Engineer: The target is the Polyhydroxyalkanoic acid system protein, possibly just one domain of it, and the binder is an 89-residue minibinder.
Target sequence: MAKISVERTHDLGKEAARAKADQLAQKLSDSYGLKPQWVGDTLEFKGSGVEGAVEVGEDLIRVDVKLGLLMSAMSGMIKTEIEKALDKALA
Starting binder sequence: SEEEIRRKADRLFRRFSRAQLRFIPELRRLGNEAALKEVLGTHRASRHMYRRFREGKLPAATLLRALQDLFGAFLRFRGRVRAAARAAQ

Modelled complex:
């Protein structure tokens, strides 16, 4: 099973960063049927063959994703998409 | 060409979907719940990606690359499951 970790620094502050995480989670929920839920400053999600979390800090966002055995075949593509989404959101 | 890529992605999705659906009753007969959950989850995910592609929200090249990777992994996984089942007989 593949595990993906991506982190980025930001200067948005926690409230704005949480809003960005919500927007990304809503898009992923709509696109892939994931069910996001906030637990403190961590936005947890799981769905078909994918589960993970977005941890939101004052100046750091960390994304951790675990892929099922078959979905691990796409791990490189998925990591690239996460990096692009974070870079766009934090620009 | 873009049209050729779209046709290739569509054909590959249909072949992959069919292969998954044929394997599911085999997994139920084997009682392999872990493998069944993997295939059911992947089938759901691939159908979701295909729906996004049809809606113009996922590029055809992205879908084709994803399906090539998933189908290859599926075929290897299916082979391993079948081999393990024969060894247990």

Analyst: Every structure and every outcome we discuss is a structural model's computed prediction: likely, but not verified by any measurement.

Engineer: Would Glu38Trp/Leu70Gln, with one mutation on helix 2 and one on helix 3, make the binder better?

Analyst: Probably not; it is predicted to be far worse, so the starting design stays the current lead. In that design, binder Glu38 hydrogen-bonds to the backbone of target Leu69 and Leu70 and also touches Gly68. Binder Leu70 sits against target Met71 and Met74. The mutant has no reliable modelled pose, so its new contacts can't be read. A likely reason is polarity: Trp38 cannot replace the carboxylate's hydrogen bonds, and Gln70 puts a polar group among methionines. The two effects can't be separated.

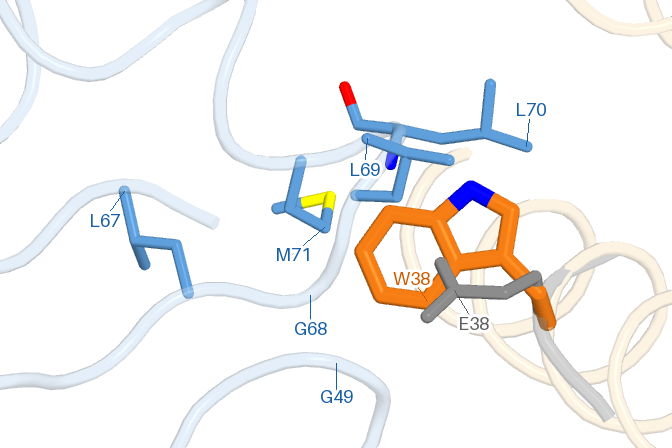
Glu38Trp laid onto the earlier design's pose, with the old side chain in gray, the new one in orange and target residues, including Gly68, Leu69 and Leu70, in blue. These views use one predicted model apiece and draw its polar contacts as dashes; the text counts only contacts that most of the models share.

Engineer: Classify the Thr42Ser/Arg44Glu mutant, both mutations on helix 2, as affinity-enhancing, affinity-reducing or neutral toward the target.

Analyst: Affinity-enhancing, by prediction, and it becomes the current lead. The contacts explain little of this. Ser42 still rests on target Leu70, as Thr42 did, and residue 44 only grazes target Ser48 before and after. Binder Glu38 also gains contact with target Leu70. Perhaps the smaller Ser42 leaves more room there, but the reversed charge at 44 could matter just as much.

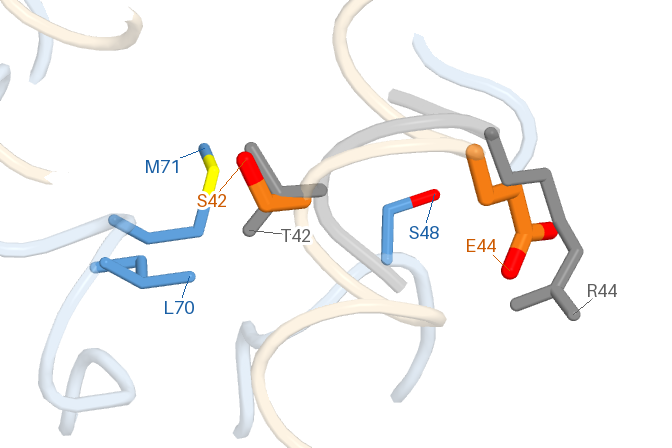
Thr42Ser and Arg44Glu, shown with target Ser48, Leu70 and Met71.

Engineer: Would Arg52Leu/Ala73Ile strengthen how the binder grips the target? Arg52 is on helix 2 and Ala73 on helix 3.

Analyst: No, the predicted grip is much weaker, and the lead is unchanged. Leu52 still touches target Ser31, as Arg52 did. Ile73 presses on target Leu70, which Ala73 only brushed. Meanwhile, binder Ala66 loses target Met77 and binder Asp69 loses target Ala73. The bulkier Ile73 may be pushing its helix off those neighbors, though losing the charge at 52 could contribute.

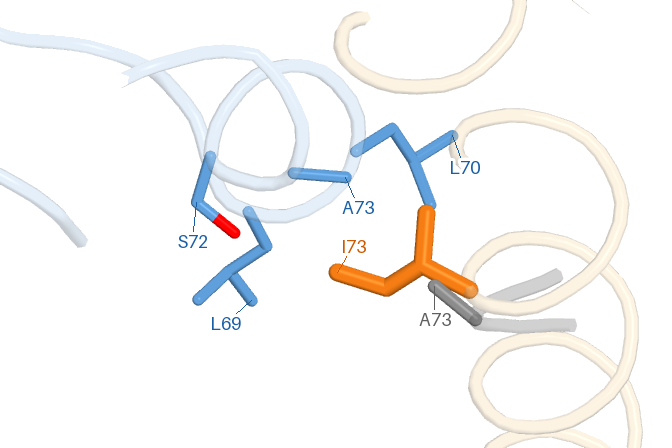
Ala73Ile, shown with target Leu69, Leu70, Ser72 and Ala73.

Engineer: Would Leu70Ala/Arg80Gly, both on helix 3, make the binder better?

Analyst: Probably not; it looks far worse in the predictions, and the lead stands. Binder Leu70 covers target Met71 and Met74, while Ala70 reaches only Met74. Arg80 had just a faint contact with target Leu69, and Gly80 has none. The whole pose shifts. Binder Arg52 picks up a salt bridge with target Glu81 but leaves Ser31, and contacts from Ala66 and Asp69 disappear too. The likely reason is size: alanine is too small to fill leucine's place.

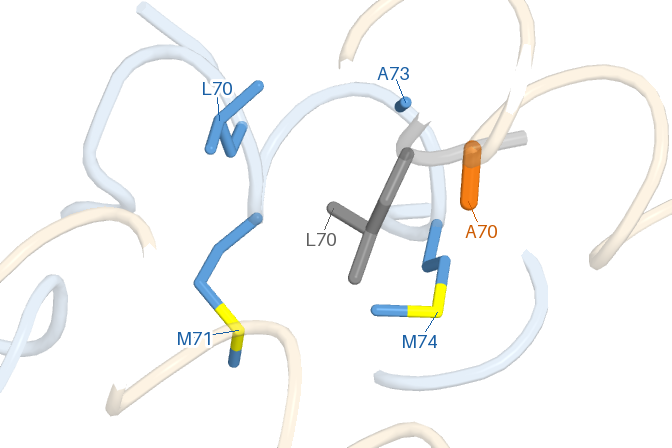
Leu70Ala, shown with target Leu70, Met71, Ala73 and Met74.

Engineer: Classify the Leu70Met/Phe74Leu mutant, again on helix 3, as affinity-enhancing, affinity-reducing or neutral.

Analyst: Affinity-reducing, with a large predicted drop, so it is not carried forward. Met70 keeps target Met74 but loses Met71. Residue 74 only grazes target Leu70, whether it is Phe or Leu. Elsewhere, binder Glu38 loses target Leu70 and binder Ala66 loses target Met77. Methionine is as greasy as leucine but longer and more flexible, so shape may matter at position 70 as well as hydrophobicity. The paired mutation keeps that tentative.

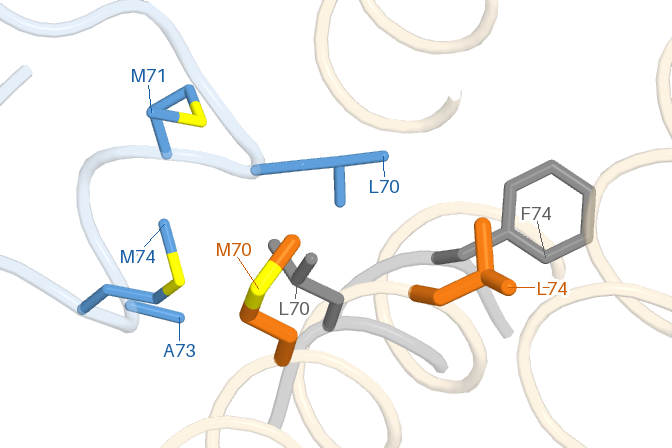
Leu70Met and Phe74Leu, shown with target Leu70, Met71, Ala73 and Met74.

Engineer: Would Glu38Ala/His48Tyr, both on helix 2, strengthen how the binder grips the target?

Analyst: No, it is predicted to weaken the grip badly, and the lead stays. Ala38 keeps contact with target Leu70 but loses Gly68, Leu69 and both backbone hydrogen bonds. His48 touches target Ser31, Tyr32 and Gly33 and hydrogen-bonds to the backbone of Gly33. Tyr48 keeps only the contacts with Ser31 and Tyr32. Binder Arg52 also comes away from Ser31. Lost hydrogen bonding at both positions is the plainest explanation, with no way to divide the blame.

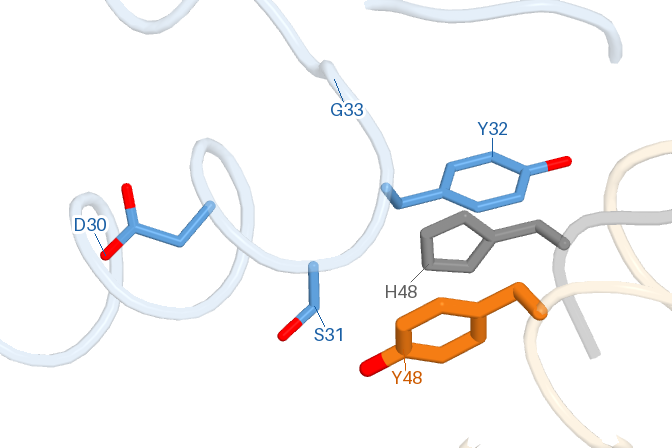
His48Tyr, shown with target Asp30, Ser31, Tyr32 and Gly33.

Engineer: Would Met49Arg/Arg52Gln, also on helix 2, make the binder better?

Analyst: Probably not; it is predicted to be worse, though not among the largest drops. The lead is kept. Met49 sits on target Met74. Arg49 turns instead to target Tyr32 and forms a salt bridge with Glu81. Gln52 only grazes Ser31, where Arg52 made a fuller contact. The new salt bridge apparently doesn't repay what is lost, perhaps because a charged side chain replaces a greasy one beside a methionine.

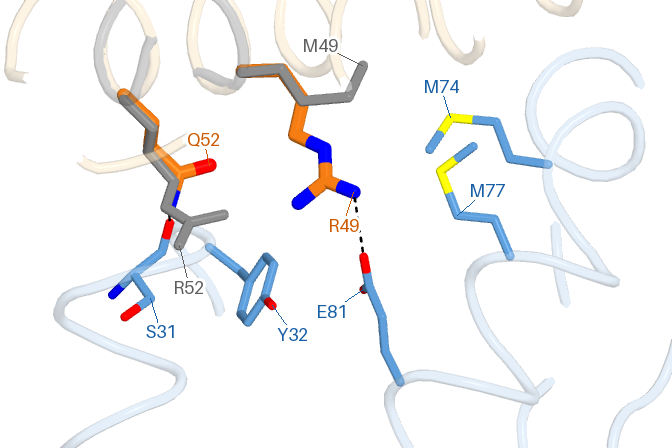
Met49Arg and Arg52Gln, shown with target Ser31, Tyr32, Met74, Met77 and Glu81.

Engineer: Classify the Val39Asp/Arg52Ala mutant, on helix 2, as affinity-enhancing, affinity-reducing or neutral.

Analyst: Affinity-reducing, by prediction, so the lead doesn't change. Residue 39 has only a marginal contact with target Leu70, as Val or as Asp. Ala52 is left with faint contacts to target Asp30 and Ser31, in place of Arg52's firmer hold on Ser31. Binder Glu38 also loses target Leu70. Alanine is probably too short to do arginine's job, but a charge at 39, near a leucine, may hurt as well.

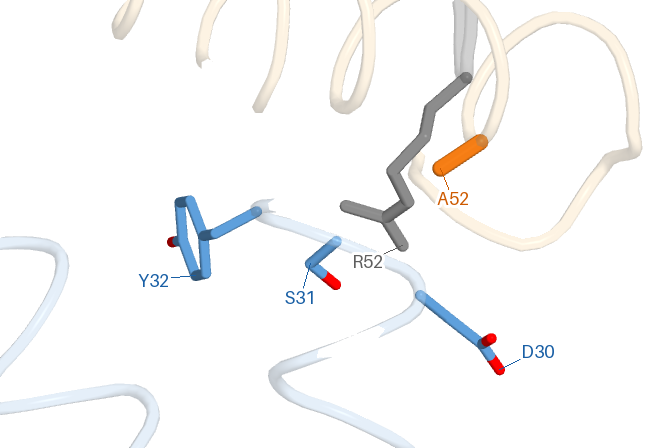
Arg52Ala, shown with target Asp30, Ser31 and Tyr32.

Engineer: Would His48Phe/Leu70Phe, one on helix 2 and one on helix 3, strengthen how the binder grips the target?

Analyst: No, the predicted grip is far weaker, and the lead remains. Phe48 keeps target Tyr32 but loses Ser31, Gly33 and the hydrogen bond to Gly33's backbone. Phe70 keeps target Met71 and Met74 and adds Leu70, so that position gains contact. Binder Arg52 and Asp69 lose theirs, to Ser31 and Ala73. Phenylalanine cannot hydrogen-bond through its side chain, which fits the loss at 48, and the larger ring at 70 may disturb the fit around it.

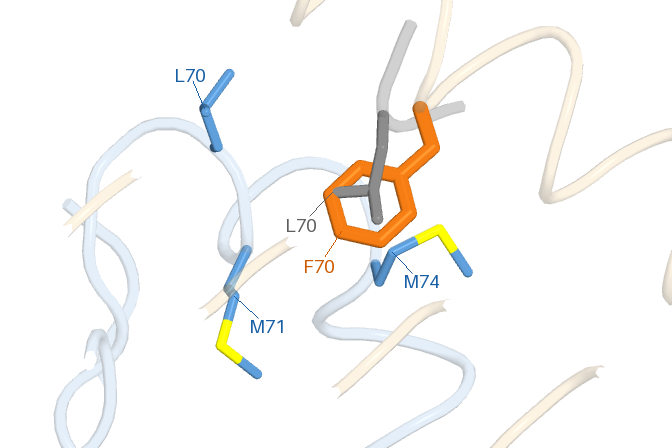
Leu70Phe, shown with target Leu70, Met71 and Met74.

Engineer: Would Ala45His/Ala73Leu, on helices 2 and 3, make the binder better?

Analyst: Probably not; it is predicted to be far worse, and the lead holds. His45 keeps Ala45's contact with target Met71 and adds Tyr32. Leu73 presses on target Leu70, and binder Val39 now does too. Yet binder Ala66 loses target Met77. More contact is not the same as a better fit: two small alanines have become bulky, and that probably strains the packing between the partners.

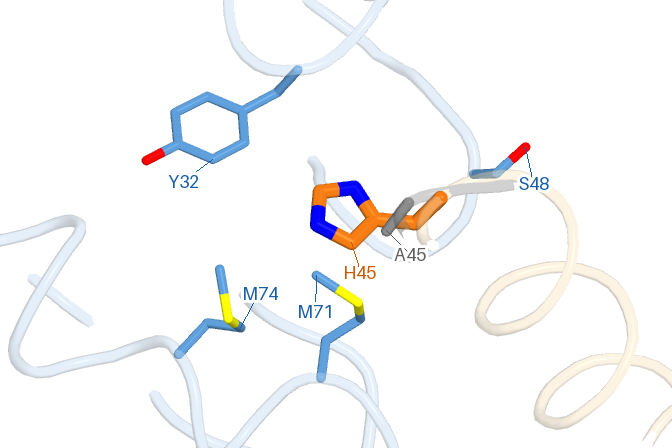
Ala45His, shown with target Tyr32, Ser48, Met71 and Met74.

Engineer: Classify the Arg6Lys/Gly41Asp mutant, with mutations on helices 1 and 2, as affinity-enhancing, affinity-reducing or neutral.

Analyst: Affinity-enhancing, by prediction, and it becomes the current lead. Residue 6 makes no steady contact with the target as Arg or as Lys. Gly41 only brushes target Ser48 and Gly49, while Asp41 settles against both. A small polar side chain plausibly suits that serine and glycine. The contacts point toward position 41, but the mutations were not tested apart.

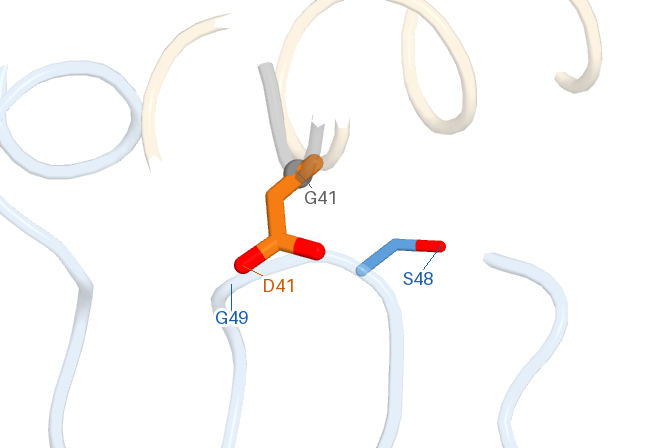
Gly41Asp, shown with target Ser48 and Gly49.

Engineer: Would Arg52His/Phe77Pro, on helices 2 and 3, strengthen how the binder grips the target?

Analyst: No, it is predicted to be much weaker, so the lead stays. In the lead, Arg52 hydrogen-bonds to the backbone of target Asp30 and lies against Asp30 and Ser31, while Phe77 covers target Leu69 and Leu70. The mutant has no dependable modelled pose to compare. Proline tends to disrupt a helix and also removes the aromatic ring, so Phe77Pro is a likely culprit, though His52 is not cleared.

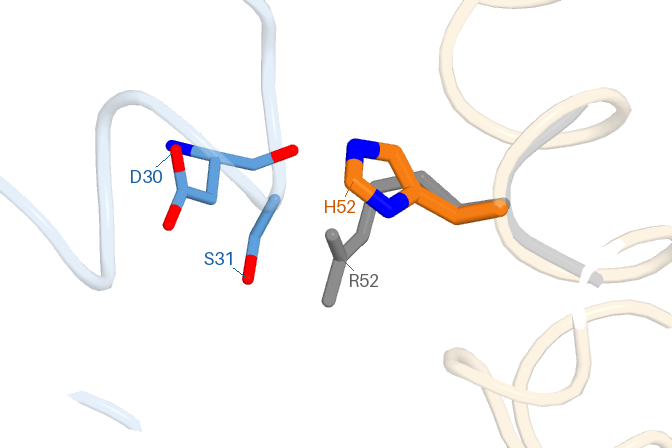
Arg52His laid onto the earlier design's pose, shown with target Asp30 and Ser31.

Engineer: Would Leu70Arg/Phe74Leu, on helix 3, make the binder better?

Analyst: Probably not; the prediction is far worse, and the lead is unchanged. Binder Leu70 touches target Met71 and Met74, and Phe74 grazes target Leu70. With Arg70 and Leu74, the model settles on no trustworthy pose. A positive charge facing two methionines is a likely reason, although Phe74Leu comes along with it.

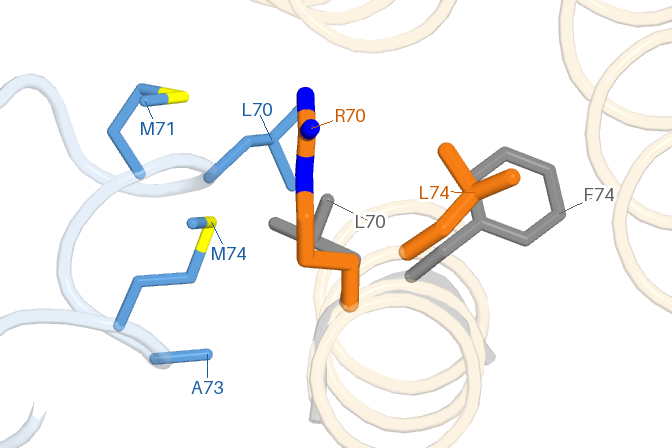
Leu70Arg and Phe74Leu, shown with target Leu70, Met71, Ala73 and Met74.

Engineer: Classify the Asp41Pro/Phe77Tyr mutant, on helices 2 and 3, as affinity-enhancing, affinity-reducing or neutral.

Analyst: Affinity-reducing, by prediction, and the lead is kept. Pro41 still touches target Ser48 but loses Gly49. Tyr77 keeps both of Phe77's contacts, target Leu69 and Leu70. Binder Glu38 loses Gly68 and its hydrogen bond to the backbone of Leu70. Proline fits poorly inside a helix, which may disturb nearby Glu38, but the added hydroxyl at 77 can't be ruled out.

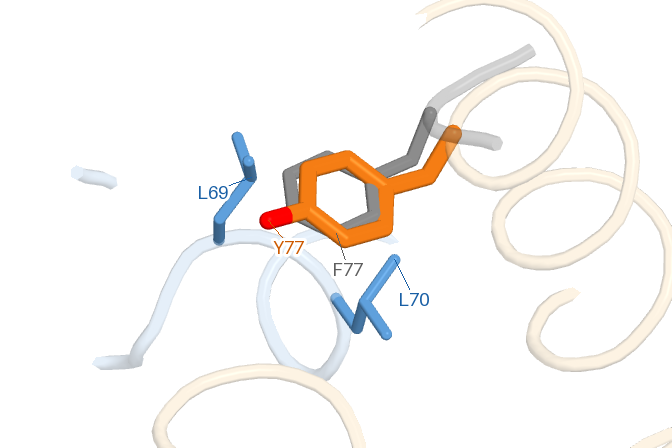
Phe77Tyr, shown with target Leu69 and Leu70.

Engineer: Would Arg52Asp/Arg80Tyr, on helices 2 and 3, strengthen how the binder grips the target?

Analyst: No, the predicted grip is weaker, and the lead stands. Asp52 loses Arg52's hydrogen bond to the backbone of Asp30 and only skims Asp30 and Ser31. Tyr80 loses even the slight contact Arg80 had with target Leu69. Charge offers a simple reason: Asp52 places a negative group beside the target's own aspartate.

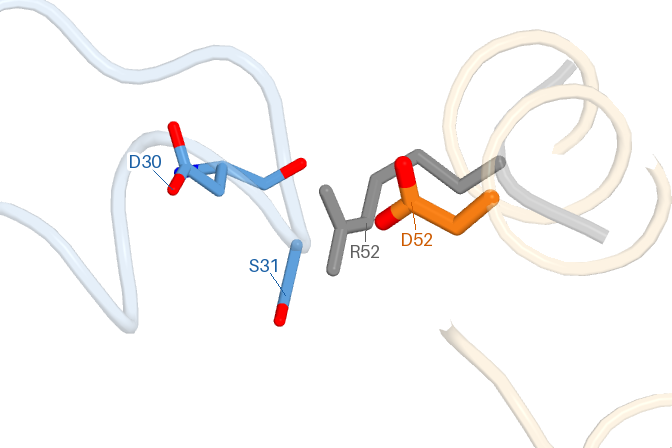
Arg52Asp, shown with target Asp30 and Ser31.

Engineer: Would Ala66Val/Phe74Val, both on helix 3, make the binder better?

Analyst: Probably not; it is predicted to be far worse, and the lead remains. Val66 keeps target Met74 and Met77, and Val74 gains a real contact with target Leu70. But binder Leu70 swings its contact to target Leu70 and gives up Met71 and Met74. The added bulk at 66 may displace that leucine, though either mutation could be responsible.

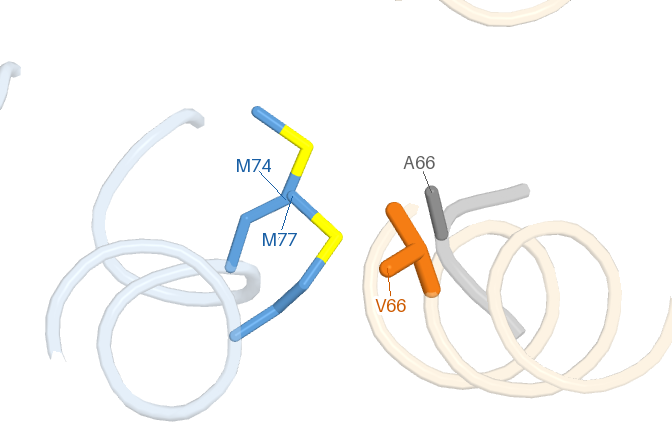
Ala66Val, shown with target Met74 and Met77.

Engineer: Classify the Val39Arg/Arg52Tyr mutant, on helix 2, as affinity-enhancing, affinity-reducing or neutral.

Analyst: Affinity-reducing, with a large predicted loss, so the lead doesn't move. Val39 barely meets target Leu70, while Arg52 holds Asp30 and Ser31, including the hydrogen bond to Asp30's backbone. No reliable pose emerges for the mutant. Tyr52 lacks arginine's positive charge, and Arg39 brings a charge close to a leucine; either could contribute.

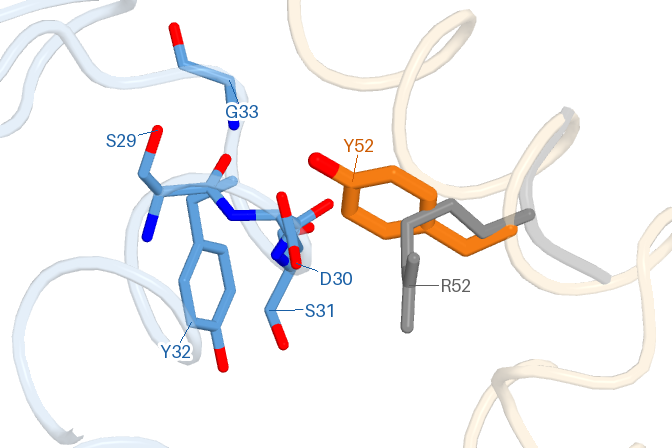
Arg52Tyr laid onto the earlier design's pose, shown with target Ser29, Asp30, Ser31, Tyr32 and Gly33.

Engineer: Would Asp69Leu alone, on helix 3, strengthen how the binder grips the target?

Analyst: Yes, it is predicted to strengthen binding, and it becomes the current lead. Asp69 touches target Ala73. Leu69 keeps that contact and adds target Met77. A greasy side chain probably suits an alanine and a methionine better than a charged one does. As the only mutation here, it earns the predicted gain itself.

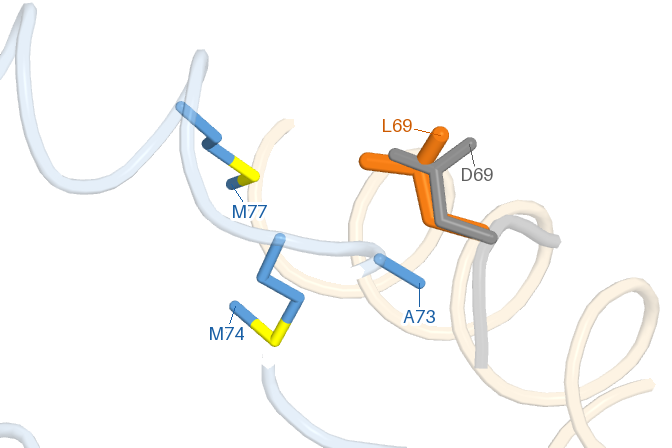
Asp69Leu, shown with target Ala73, Met74 and Met77.

Engineer: Would Glu38Gln alone, on helix 2, make the binder better?

Analyst: Probably not; it is predicted to be about the same, so the lead keeps Glu38. Gln38 retains the contacts with target Leu69 and Leu70 and the hydrogen bonds to their backbone. Binder Arg52 loses its contact with Ser31, with no clear predicted cost. The negative charge at 38 therefore seems less important than the ability to hydrogen-bond.

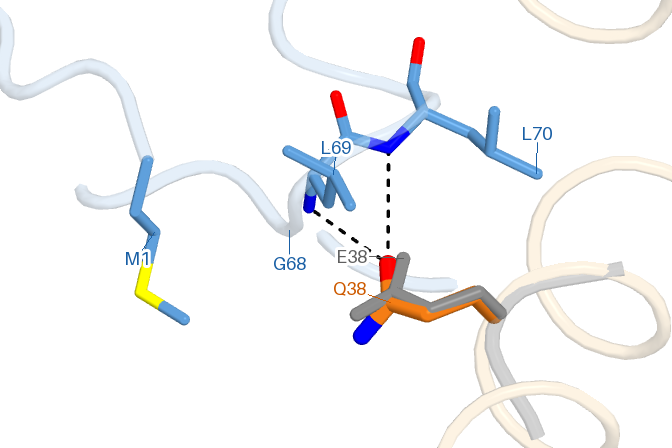
Glu38Gln, shown with target Met1, Gly68, Leu69 and Leu70.

Engineer: Which design is the overall best, then?

Analyst: The one carrying Arg6Lys, Gly41Asp, Thr42Ser, Arg44Glu and Asp69Leu. It is predicted to be far better than the start, with a confidently modelled interface.
Final binder sequence: SEEEIKRKADRLFRRFSRAQLRFIPELRRLGNEAALKEVLDSHEASRHMYRRFREGKLPAATLLRALQLLFGAFLRFRGRVRAAARAAQ

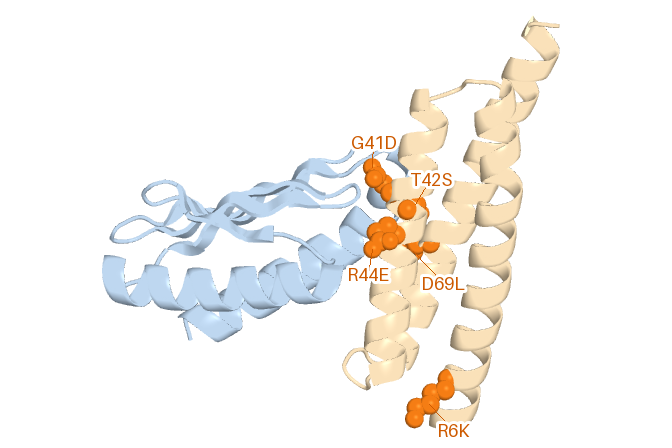
The whole final complex, with the target in pale blue, the binder in pale orange and the side chains that differ from the start as orange spheres.

Engineer: What does this target want from a binder?

Analyst: The predictions favor a greasy center with polar contacts around it. On helix 3, binder Leu70 sits on target Met71 and Met74. Ala, Met, Phe, Gln and Arg there all came with large predicted losses, always beside a second mutation, so leucine is the safe choice. Leu69 is the clearest gain, reaching target Ala73 and Met77. Phe77 covers target Leu69 and Leu70; neither Pro nor Tyr helped, again in pairs.

On helix 2, position 38 needs a side chain that can hydrogen-bond to the backbone of target Leu69 and Leu70. Glu and Gln look equivalent, while Trp and Ala appeared in much weaker mutants. His48 bonds to the backbone of target Asp30 and Gly33, and Tyr or Phe did not replace it well. Arg52 serves Asp30 and Ser31, and none of its six replacements came out ahead, though each had a partner. Met49 belongs against target Met74. Asp41 appears to suit Ser48 and Gly49.

What should be avoided is charge facing the methionines, proline within the helices, and extra bulk where alanines 45, 66 and 73 sit close to the target. The evidence on bulk comes only from paired mutations, so it is a caution rather than a rule. New contacts alone are a poor guide: several mutants gained some and were still predicted to bind less well.